Nanobody design against a winged helix domain protein

An arginine on an exposed β-strand stands out at this site, with leucines and a phenylalanine on one side of it and charged residues on the other. It belongs to the target, a winged helix DNA-binding domain-containing protein from the Terrabacteria group, of which the sequence here may be a single domain. The binder is a 121-residue nanobody (VHH). All structures and effects described here come from computational prediction, and none is measured.

Target sequence: MTDHGSDSALFTWKDFSRFVQVAPVARGWLVLWGHYREMGRVRELRGNRTYADLTGVRRRVADSVFELTRDQALVTEALVRFDHTPFPTLSRDPQPTSL

Starting nanobody: QVQLVESGGGLVQAGGSLRLSCAASGRTSSIAAMGWFRQAPGKEREFVAVVRLSSGSTDYAHSVKGRFTISRDNAKNTVYLQMNSLKPEDTAVYYCAVAEIIVGELFFYYWGQGTQVTVSS

Predicted starting complex, target first:
Amino acid sequence: MTDHGSDSALFTWKDFSRFVQVAPVARGWLVLWGHYREMGRVRELRGNRTYADLTGVRRRVADSVFELTRDQALVTEALVRFDHTPFPTLSRDPQPTSL
Amino acid sequence: QVQLVESGGGLVQAGGSLRLSCAASGRTSSIAAMGWFRQAPGKEREFVAVVRLSSGSTDYAHSVKGRFTISRDNAKNTVYLQMNSLKPEDTAVYYCAVAEIIVGELFFYYWGQGTQVTVSS
């Protein structure tokens, strides 16, 4: 299933050569979408975008699946998988330095 | 932004050779690899070759392995594609492309305007 350097992604949706991935970045979430080529050895990036919270991420996943497939049933399937993904809470604790 | 300028395309007889060049300029600091894709009429764009700039390692589509060689100029963001033993099925527009590492993986994100290669039988 996950057979290449995608262990940093917390969510990966695939359909044939199409992908949508979500990964944590310093202050939010990065959504990537595009196509695998050459039996999965090559990745073509159609787009990426960062979001501060998962509400924006969820909408981007839906839009990206629709842009790649034009199939609303696949969008629904992808969102069901997204909603069952255990995303961690990103750290926002600016500890004051008192020493 | 990045700019890519391809050159070296043309008309060649089957069995012949061509050498393509691509120079990258502009915002090049994030480029981790450079490569070539091609698109024949009525077909999807397909991967041809890549060279990773830090290591110099290369990879090729199965259909061109052994006939095509990608190389780079270490002093410049310039890559070359030496195409030998050309076949009519190699006829396509050849695009230079650049990739960056995003979350530990290599992604191609920008393509040039392309150069035509036509291989006559």

Numbering runs sequentially along each chain and follows no antibody scheme. The arginine is target Arg43. In the starting model, the nanobody's CDR3 pairs with its strand and lays hydrophobic side chains over target Phe19, Ala23, Leu32 and Leu45. The framework and CDR2 meet target Arg37, Glu38, Arg41, Val42 and Glu44. Each step makes one swap in the running best, which is initially the starting nanobody.

Step 1. The CDR3 swap p.Leu106Asn is predicted to impair binding severely. Leu106 only grazes target Arg43, and the asparagine variant has no reliable docked model. So little contact cannot explain the loss, but a nonpolar side chain here may help the loop hold its shape.

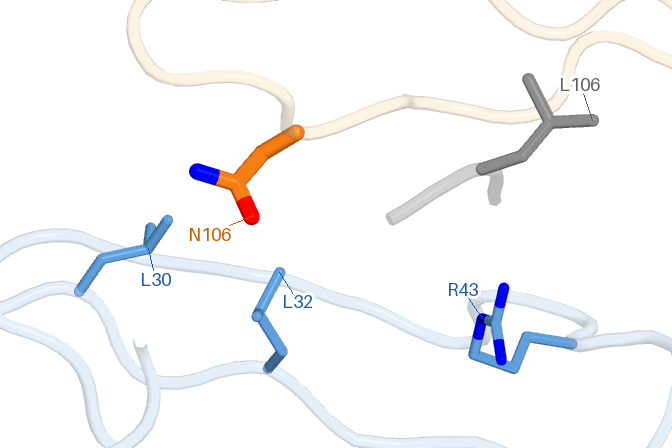
Close-up of p.Leu106Asn laid onto the earlier design's pose, with the old side chain gray, the new one orange and target Leu30, Leu32 and Arg43 blue. Each close-up shows one of several predicted models, with close polar atoms joined by dashes; the text follows the consensus of the predictions, so the two can differ.

Step 2. With p.Glu105Gln in CDR3, predicted affinity falls sharply. Glu105 forms a salt bridge with target Arg43, packs against it and Ser6, and hydrogen-bonds to the Ser6 backbone. The variant cannot be placed with confidence. Glutamine keeps the shape but drops the charge, which suggests that the pairing with Arg43 matters.

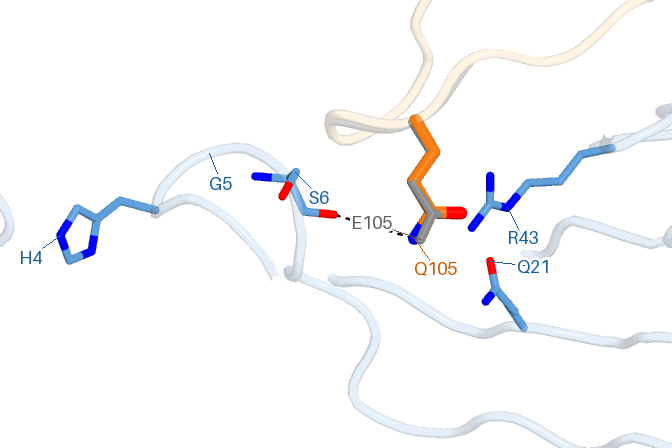
Position 105 with p.Glu105Gln, near target His4, Gly5, Ser6, Gln21 and Arg43.

Step 3. Swapping p.Phe108Trp in CDR3 brings a large fall in predicted affinity. Phe108 rests on target Val42, while its main chain hydrogen-bonds to the backbone of Arg43 and Leu45, as neighbouring strands do in a sheet. No dependable pose emerges with tryptophan, whose larger ring may not fit with the backbones this close.

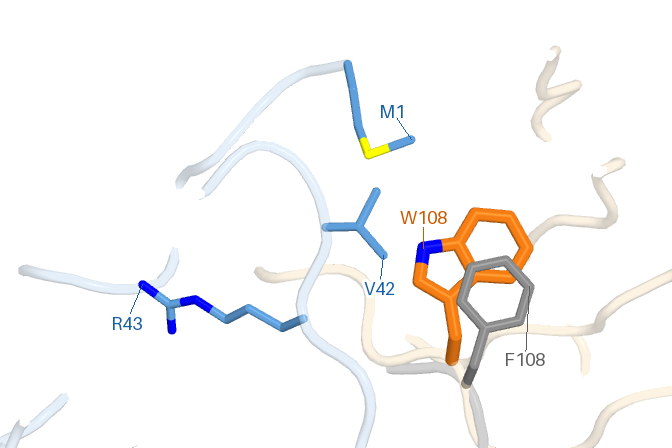
The p.Phe108Trp swap beside target Met1, Val42 and Arg43.

Step 4. At the CDR3 tip, p.Val103Asn is predicted to weaken binding greatly. Val103 sits against target Ala23, and the variant's placement is uncertain. An alanine side chain offers an amide no hydrogen-bond partner, so this spot probably wants nonpolar contact.

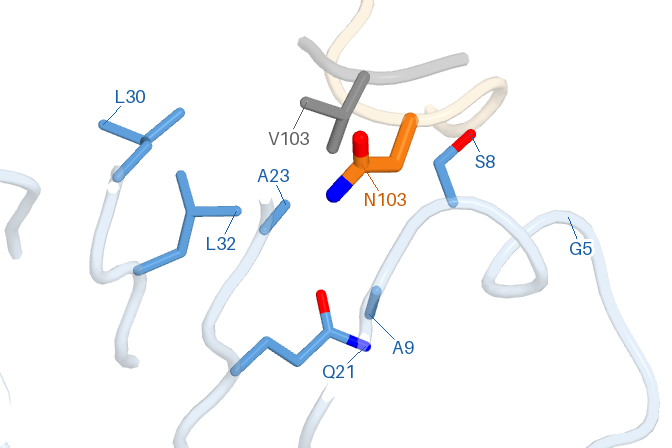
The p.Val103Asn variant laid onto the earlier pose, with target Ser8, Ala23, Leu30 and Leu32.

Step 5. In CDR2, p.Asp59Pro sends predicted affinity far down. Asp59 forms a salt bridge with target Arg41, and the proline variant yields no trustworthy complex. Besides removing the charge, proline restricts the main chain, which could disturb the backbone hydrogen bond between neighbouring binder Tyr60 and Arg41.

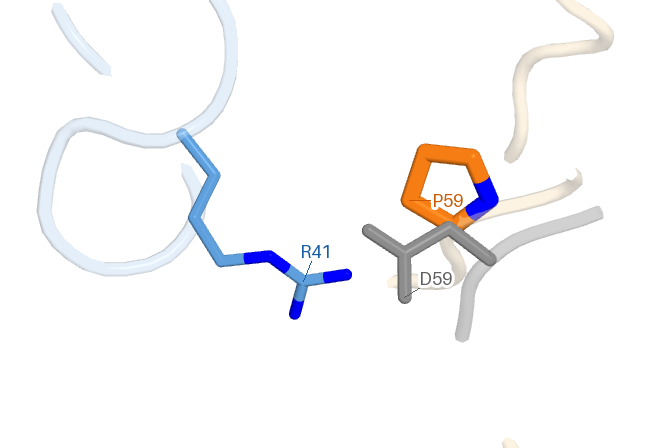
Position 59 with p.Asp59Pro, next to target Arg41.

Step 6. The swap p.Phe108Leu is predicted to impair binding heavily. The original residue covers target Val42 and pairs with the strand, whereas the leucine variant has no settled pose. Leucine is hydrophobic and can make the same backbone bonds, so the size and flat shape of the phenyl ring seem to count.

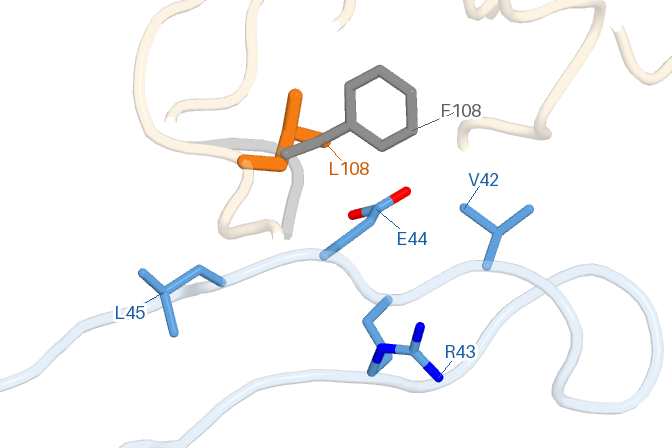
The p.Phe108Leu variant laid onto the earlier pose, along target Val42, Arg43, Glu44 and Leu45.

Step 7. Predicted affinity falls with p.Asp59Ile. The salt bridge to target Arg41 gives way to a glancing contact. Further off, binder Glu44 loses its salt bridge with target Arg37, and binder Tyr109 leaves target Leu45. Isoleucine branches close to the backbone and may sit awkwardly here, shifting the wider interface.

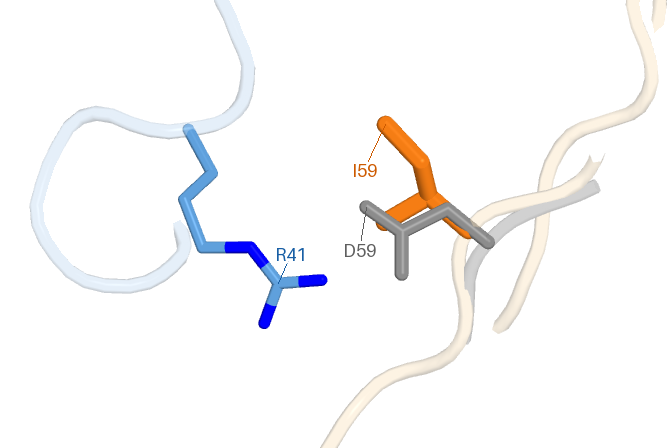
The p.Asp59Ile swap facing target Arg41.

Step 8. In CDR3, p.Ile102Tyr is predicted to impair binding. Isoleucine touches target Leu32, and tyrosine also reaches Leu30 and Leu45. Binder Gly104 gains a backbone hydrogen bond with target Gly5, and binder Glu105 packs against and hydrogen-bonds to target His4. However, Glu105 stops packing against Ser6, and binder His62 loses its backbone hydrogen bond to target Glu38. The ring may buy its extra contact by displacing the loop.

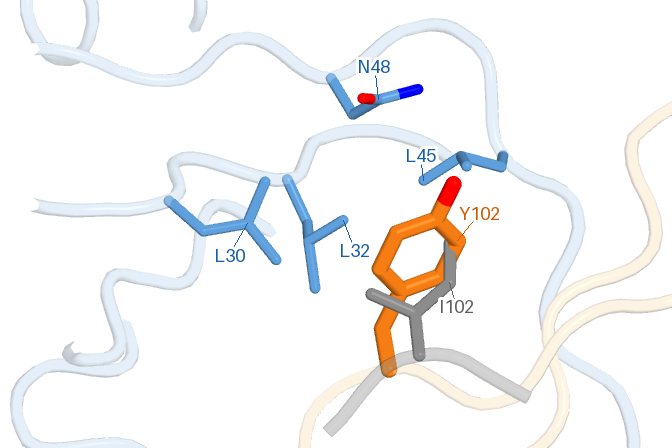
The p.Ile102Tyr swap among target Leu30, Leu32, Leu45 and Asn48.

Step 9. With p.Leu106Pro, predicted affinity drops steeply. Leucine's slight brush with target Arg43 is little to lose, yet the variant does not dock convincingly. Proline may force an unsuitable bend between binder Glu105 and Phe107, both of which engage that arginine.

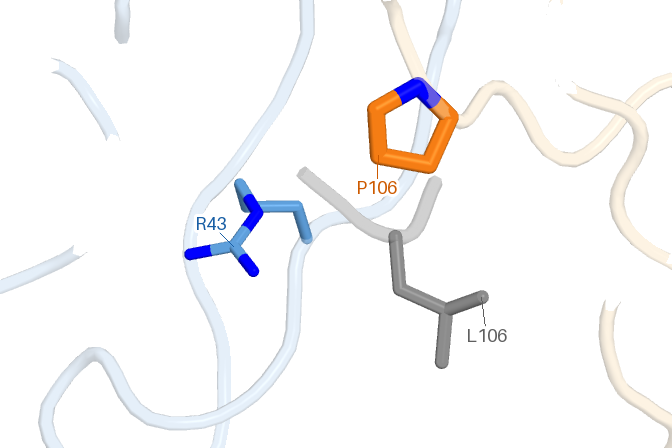
The p.Leu106Pro variant laid onto the earlier pose, near target Arg43.

Step 10. The swap p.Val103Ile is predicted to improve binding. Isoleucine keeps valine's contact with target Ala23 and extends to Leu32. Its extra methylene probably fills a little more of the hydrophobic patch while preserving the branched shape. Ile103 is carried forward in the running best.

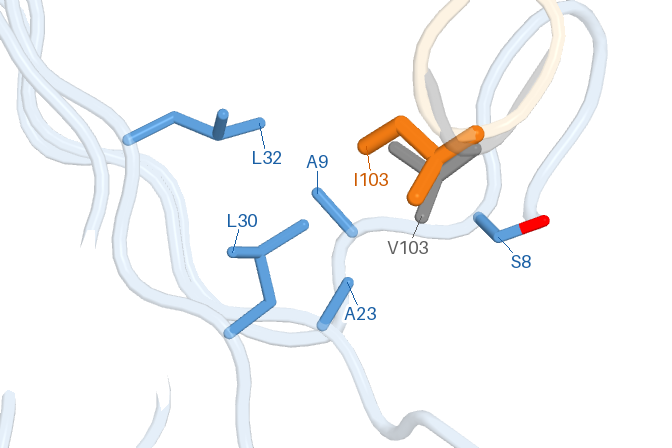
The p.Val103Ile swap with target Ser8, Ala9, Ala23, Leu30 and Leu32.

Step 11. Predicted affinity falls a long way with p.Ile103Trp. Isoleucine lies against target Ala23 and Leu32, but the tryptophan variant has no credible placement. The patch appears to accept a modest aliphatic group and to lack room for an indole.

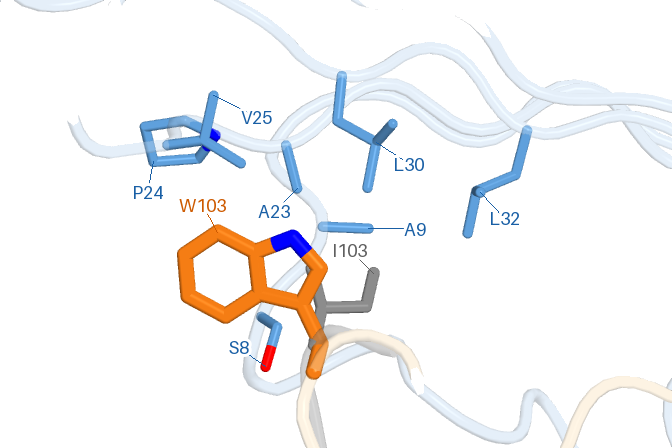
The p.Ile103Trp swap near target Ser8, Ala23, Pro24, Val25, Leu30 and Leu32.

Step 12. The swap p.Glu105Asn is predicted to impair binding badly. In the running best, Glu105 packs along target Arg43 and forms the salt bridge, and with asparagine the pose becomes unreliable. This side chain is both shorter and neutral. Together with the glutamine result, it points to a need for negative charge.

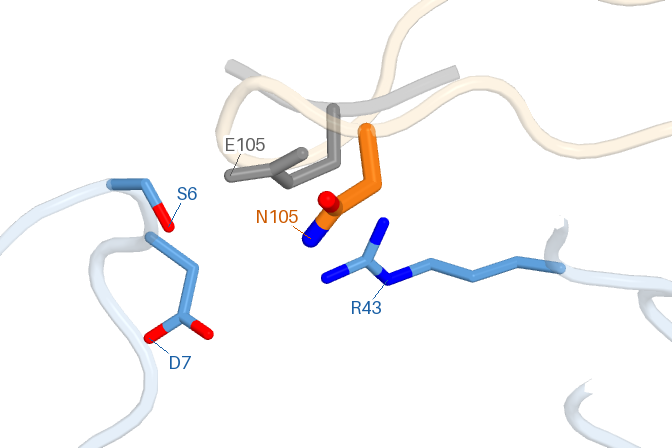
The p.Glu105Asn variant laid onto the earlier pose, with target Ser6, Asp7 and Arg43.

Step 13. In CDR3, p.Phe107Gln lowers predicted affinity greatly. Phe107 nestles among target Phe19, Leu32, Arg43 and Leu45. Glutamine still touches Arg43 and Leu45 and adds a hydrogen bond to the arginine, but it loses Phe19 and Leu32. The salt bridge from binder Glu105 to Arg43 also disappears. The ring probably both covers the hydrophobic surface and holds the arginine in position.

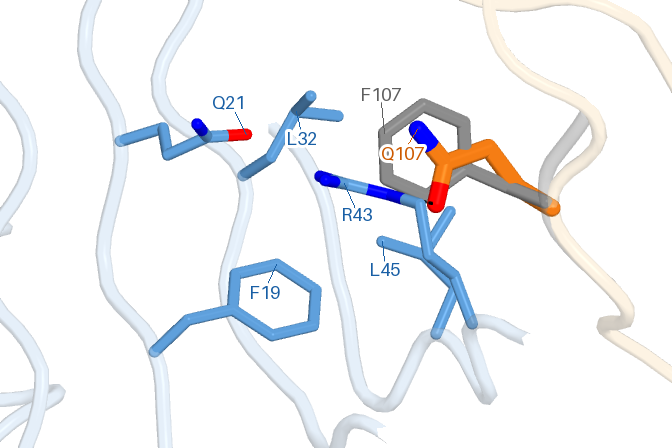
The p.Phe107Gln swap among target Phe19, Gln21, Leu32, Arg43 and Leu45.

Step 14. With p.Phe108Gly, the predicted loss of affinity is large. The side chain that covers target Val42 is gone, and the model offers no firm pose. Glycine can still form backbone hydrogen bonds, but its flexibility may loosen the strand pairing, which seems to depend on a well-fitted ring.

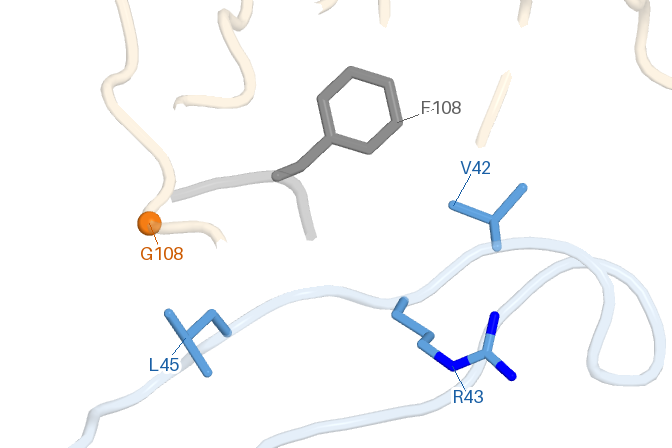
The p.Phe108Gly variant laid onto the earlier pose, beside target Val42, Arg43 and Leu45.

Step 15. The swap p.Leu106His is predicted to weaken binding drastically. Leucine hardly meets target Arg43, and the histidine variant's docking is too uncertain to interpret. Target contacts again leave the result unexplained, though a polar ring may support the loop poorly.

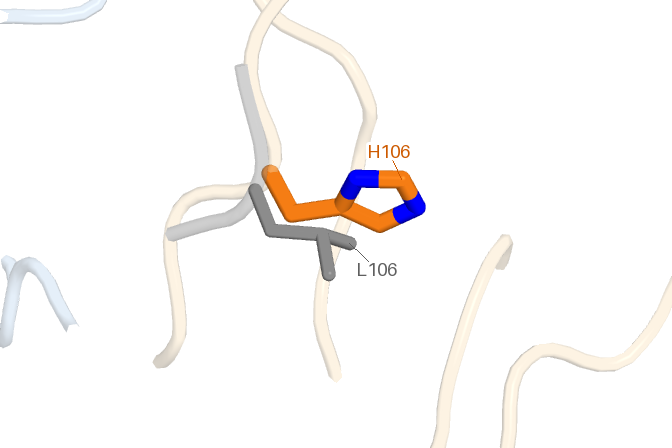
Close-up of p.Leu106His, with no target residue near enough to be drawn.

Step 16. With p.Tyr109Met in CDR3, predicted affinity rises. Both side chains pack against target Leu45, and elsewhere binder Phe37 loses contact with target Glu44. These contacts do not account for the gain, although flexible methionine may settle against the leucine more easily than a rigid ring. Met109 joins Ile103 in the running best.

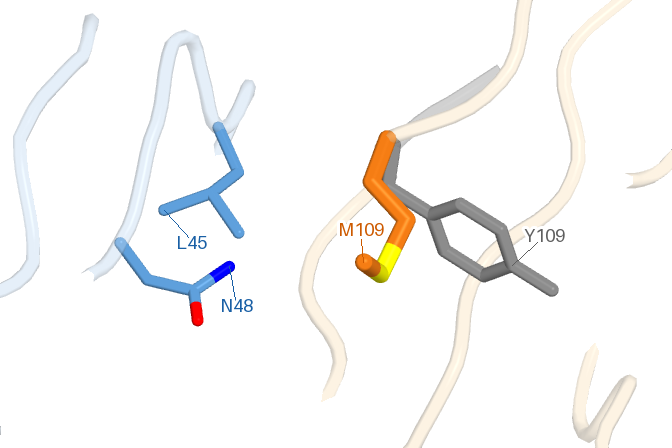
The p.Tyr109Met swap next to target Leu45 and Asn48.

Step 17. The swap p.Asp59Leu leaves predicted affinity about the same. Packing against target Arg41 replaces the salt bridge, so the charge appears dispensable. Leucine branches further from the backbone than isoleucine and may lie more easily along the arginine's aliphatic stem, though the two are tested on different backgrounds. The running best keeps Asp59.

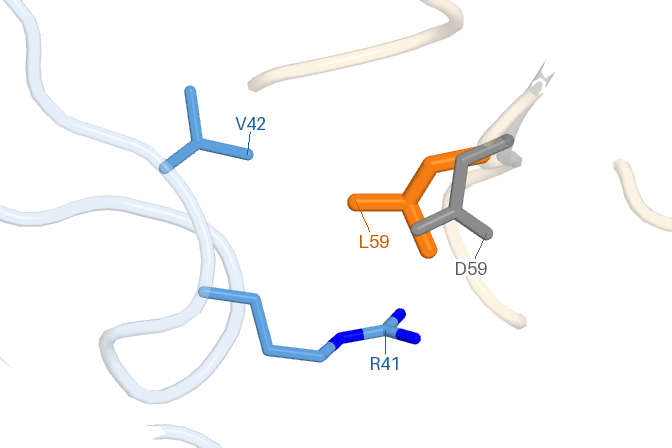
The p.Asp59Leu swap beside target Arg41 and Val42.

Step 18. Predicted binding is essentially unchanged by p.Leu106Met. Like leucine, methionine only skims target Arg43. Its similar size and nonpolar character fit the idea that this position supports the loop. Leu106 stays.

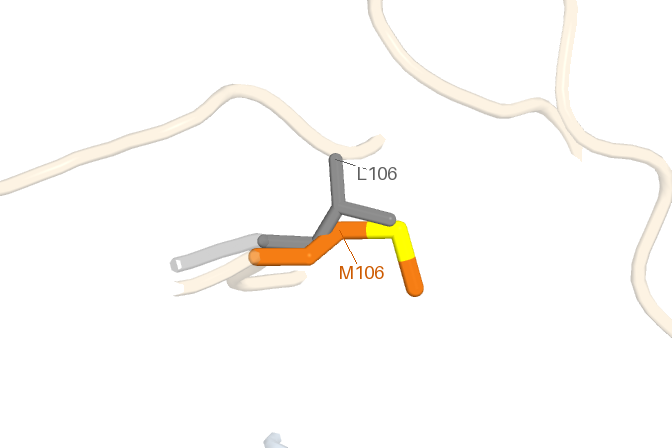
Close-up of p.Leu106Met, where no target residue lies close enough to show.

Step 19. The swap p.Phe107Glu is predicted to impair binding severely. The ring's contacts with target Phe19, Leu32, Arg43 and Leu45 give way to a complex that cannot be modelled reliably. Even with an arginine nearby, a carboxylate is probably costly to bury against this largely hydrophobic surface.

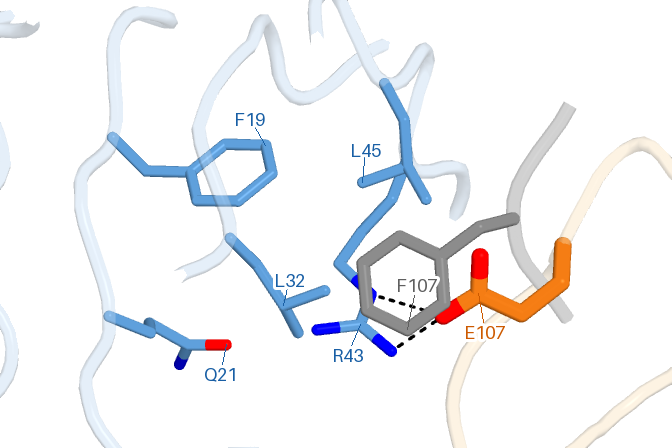
The p.Phe107Glu swap with target Phe19, Gln21, Leu32, Arg43 and Leu45.

The best design overall comes from step 16 and carries p.Val103Ile and p.Tyr109Met. Its predicted binding is much better than that of the starting nanobody, and its interface is modelled with confidence. In that model, Ile103 touches target Ser8 as well as Ala23 and Leu32.

Final nanobody: QVQLVESGGGLVQAGGSLRLSCAASGRTSSIAAMGWFRQAPGKEREFVAVVRLSSGSTDYAHSVKGRFTISRDNAKNTVYLQMNSLKPEDTAVYYCAVAEIIIGELFFMYWGQGTQVTVSS

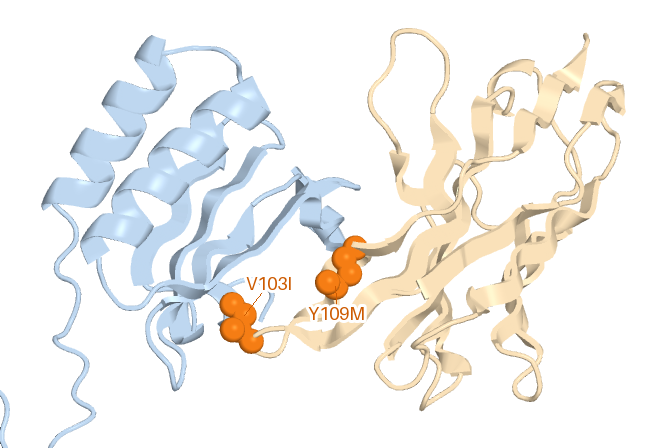
The whole final complex, with the target pale blue, the binder pale orange and the side chains that differ from the start as orange spheres.

The predictions favor a binder whose CDR3 pairs with the target strand at Arg43 and Leu45 and covers the hydrophobic patch beside it. They favor glutamate at binder position 105 to meet target Arg43, phenylalanine at 107 among Phe19, Leu32, Arg43 and Leu45, and phenylalanine at 108 over Val42. Around this core, medium-sized nonpolar side chains do best: isoleucine at 102 and 103 against target Leu32 and Ala23, and methionine at 109 against Leu45. Binder position 106 accepts leucine or methionine despite its scant contact, and 59 accepts aspartate or leucine opposite target Arg41. The framework salt bridges, binder Glu44 to target Arg37 and binder Arg45 to target Glu44, are present in the final model but are not tested by any swap.

The predictions disfavor neutral amides at binder position 105, polar side chains at 103, 106 and 107, proline at 59 or 106, and isoleucine at 59. They also weigh against bulky aromatics at 102 and 103, and against either enlarging or shrinking Phe108. On this surface, they favor a close fit over simply adding contact.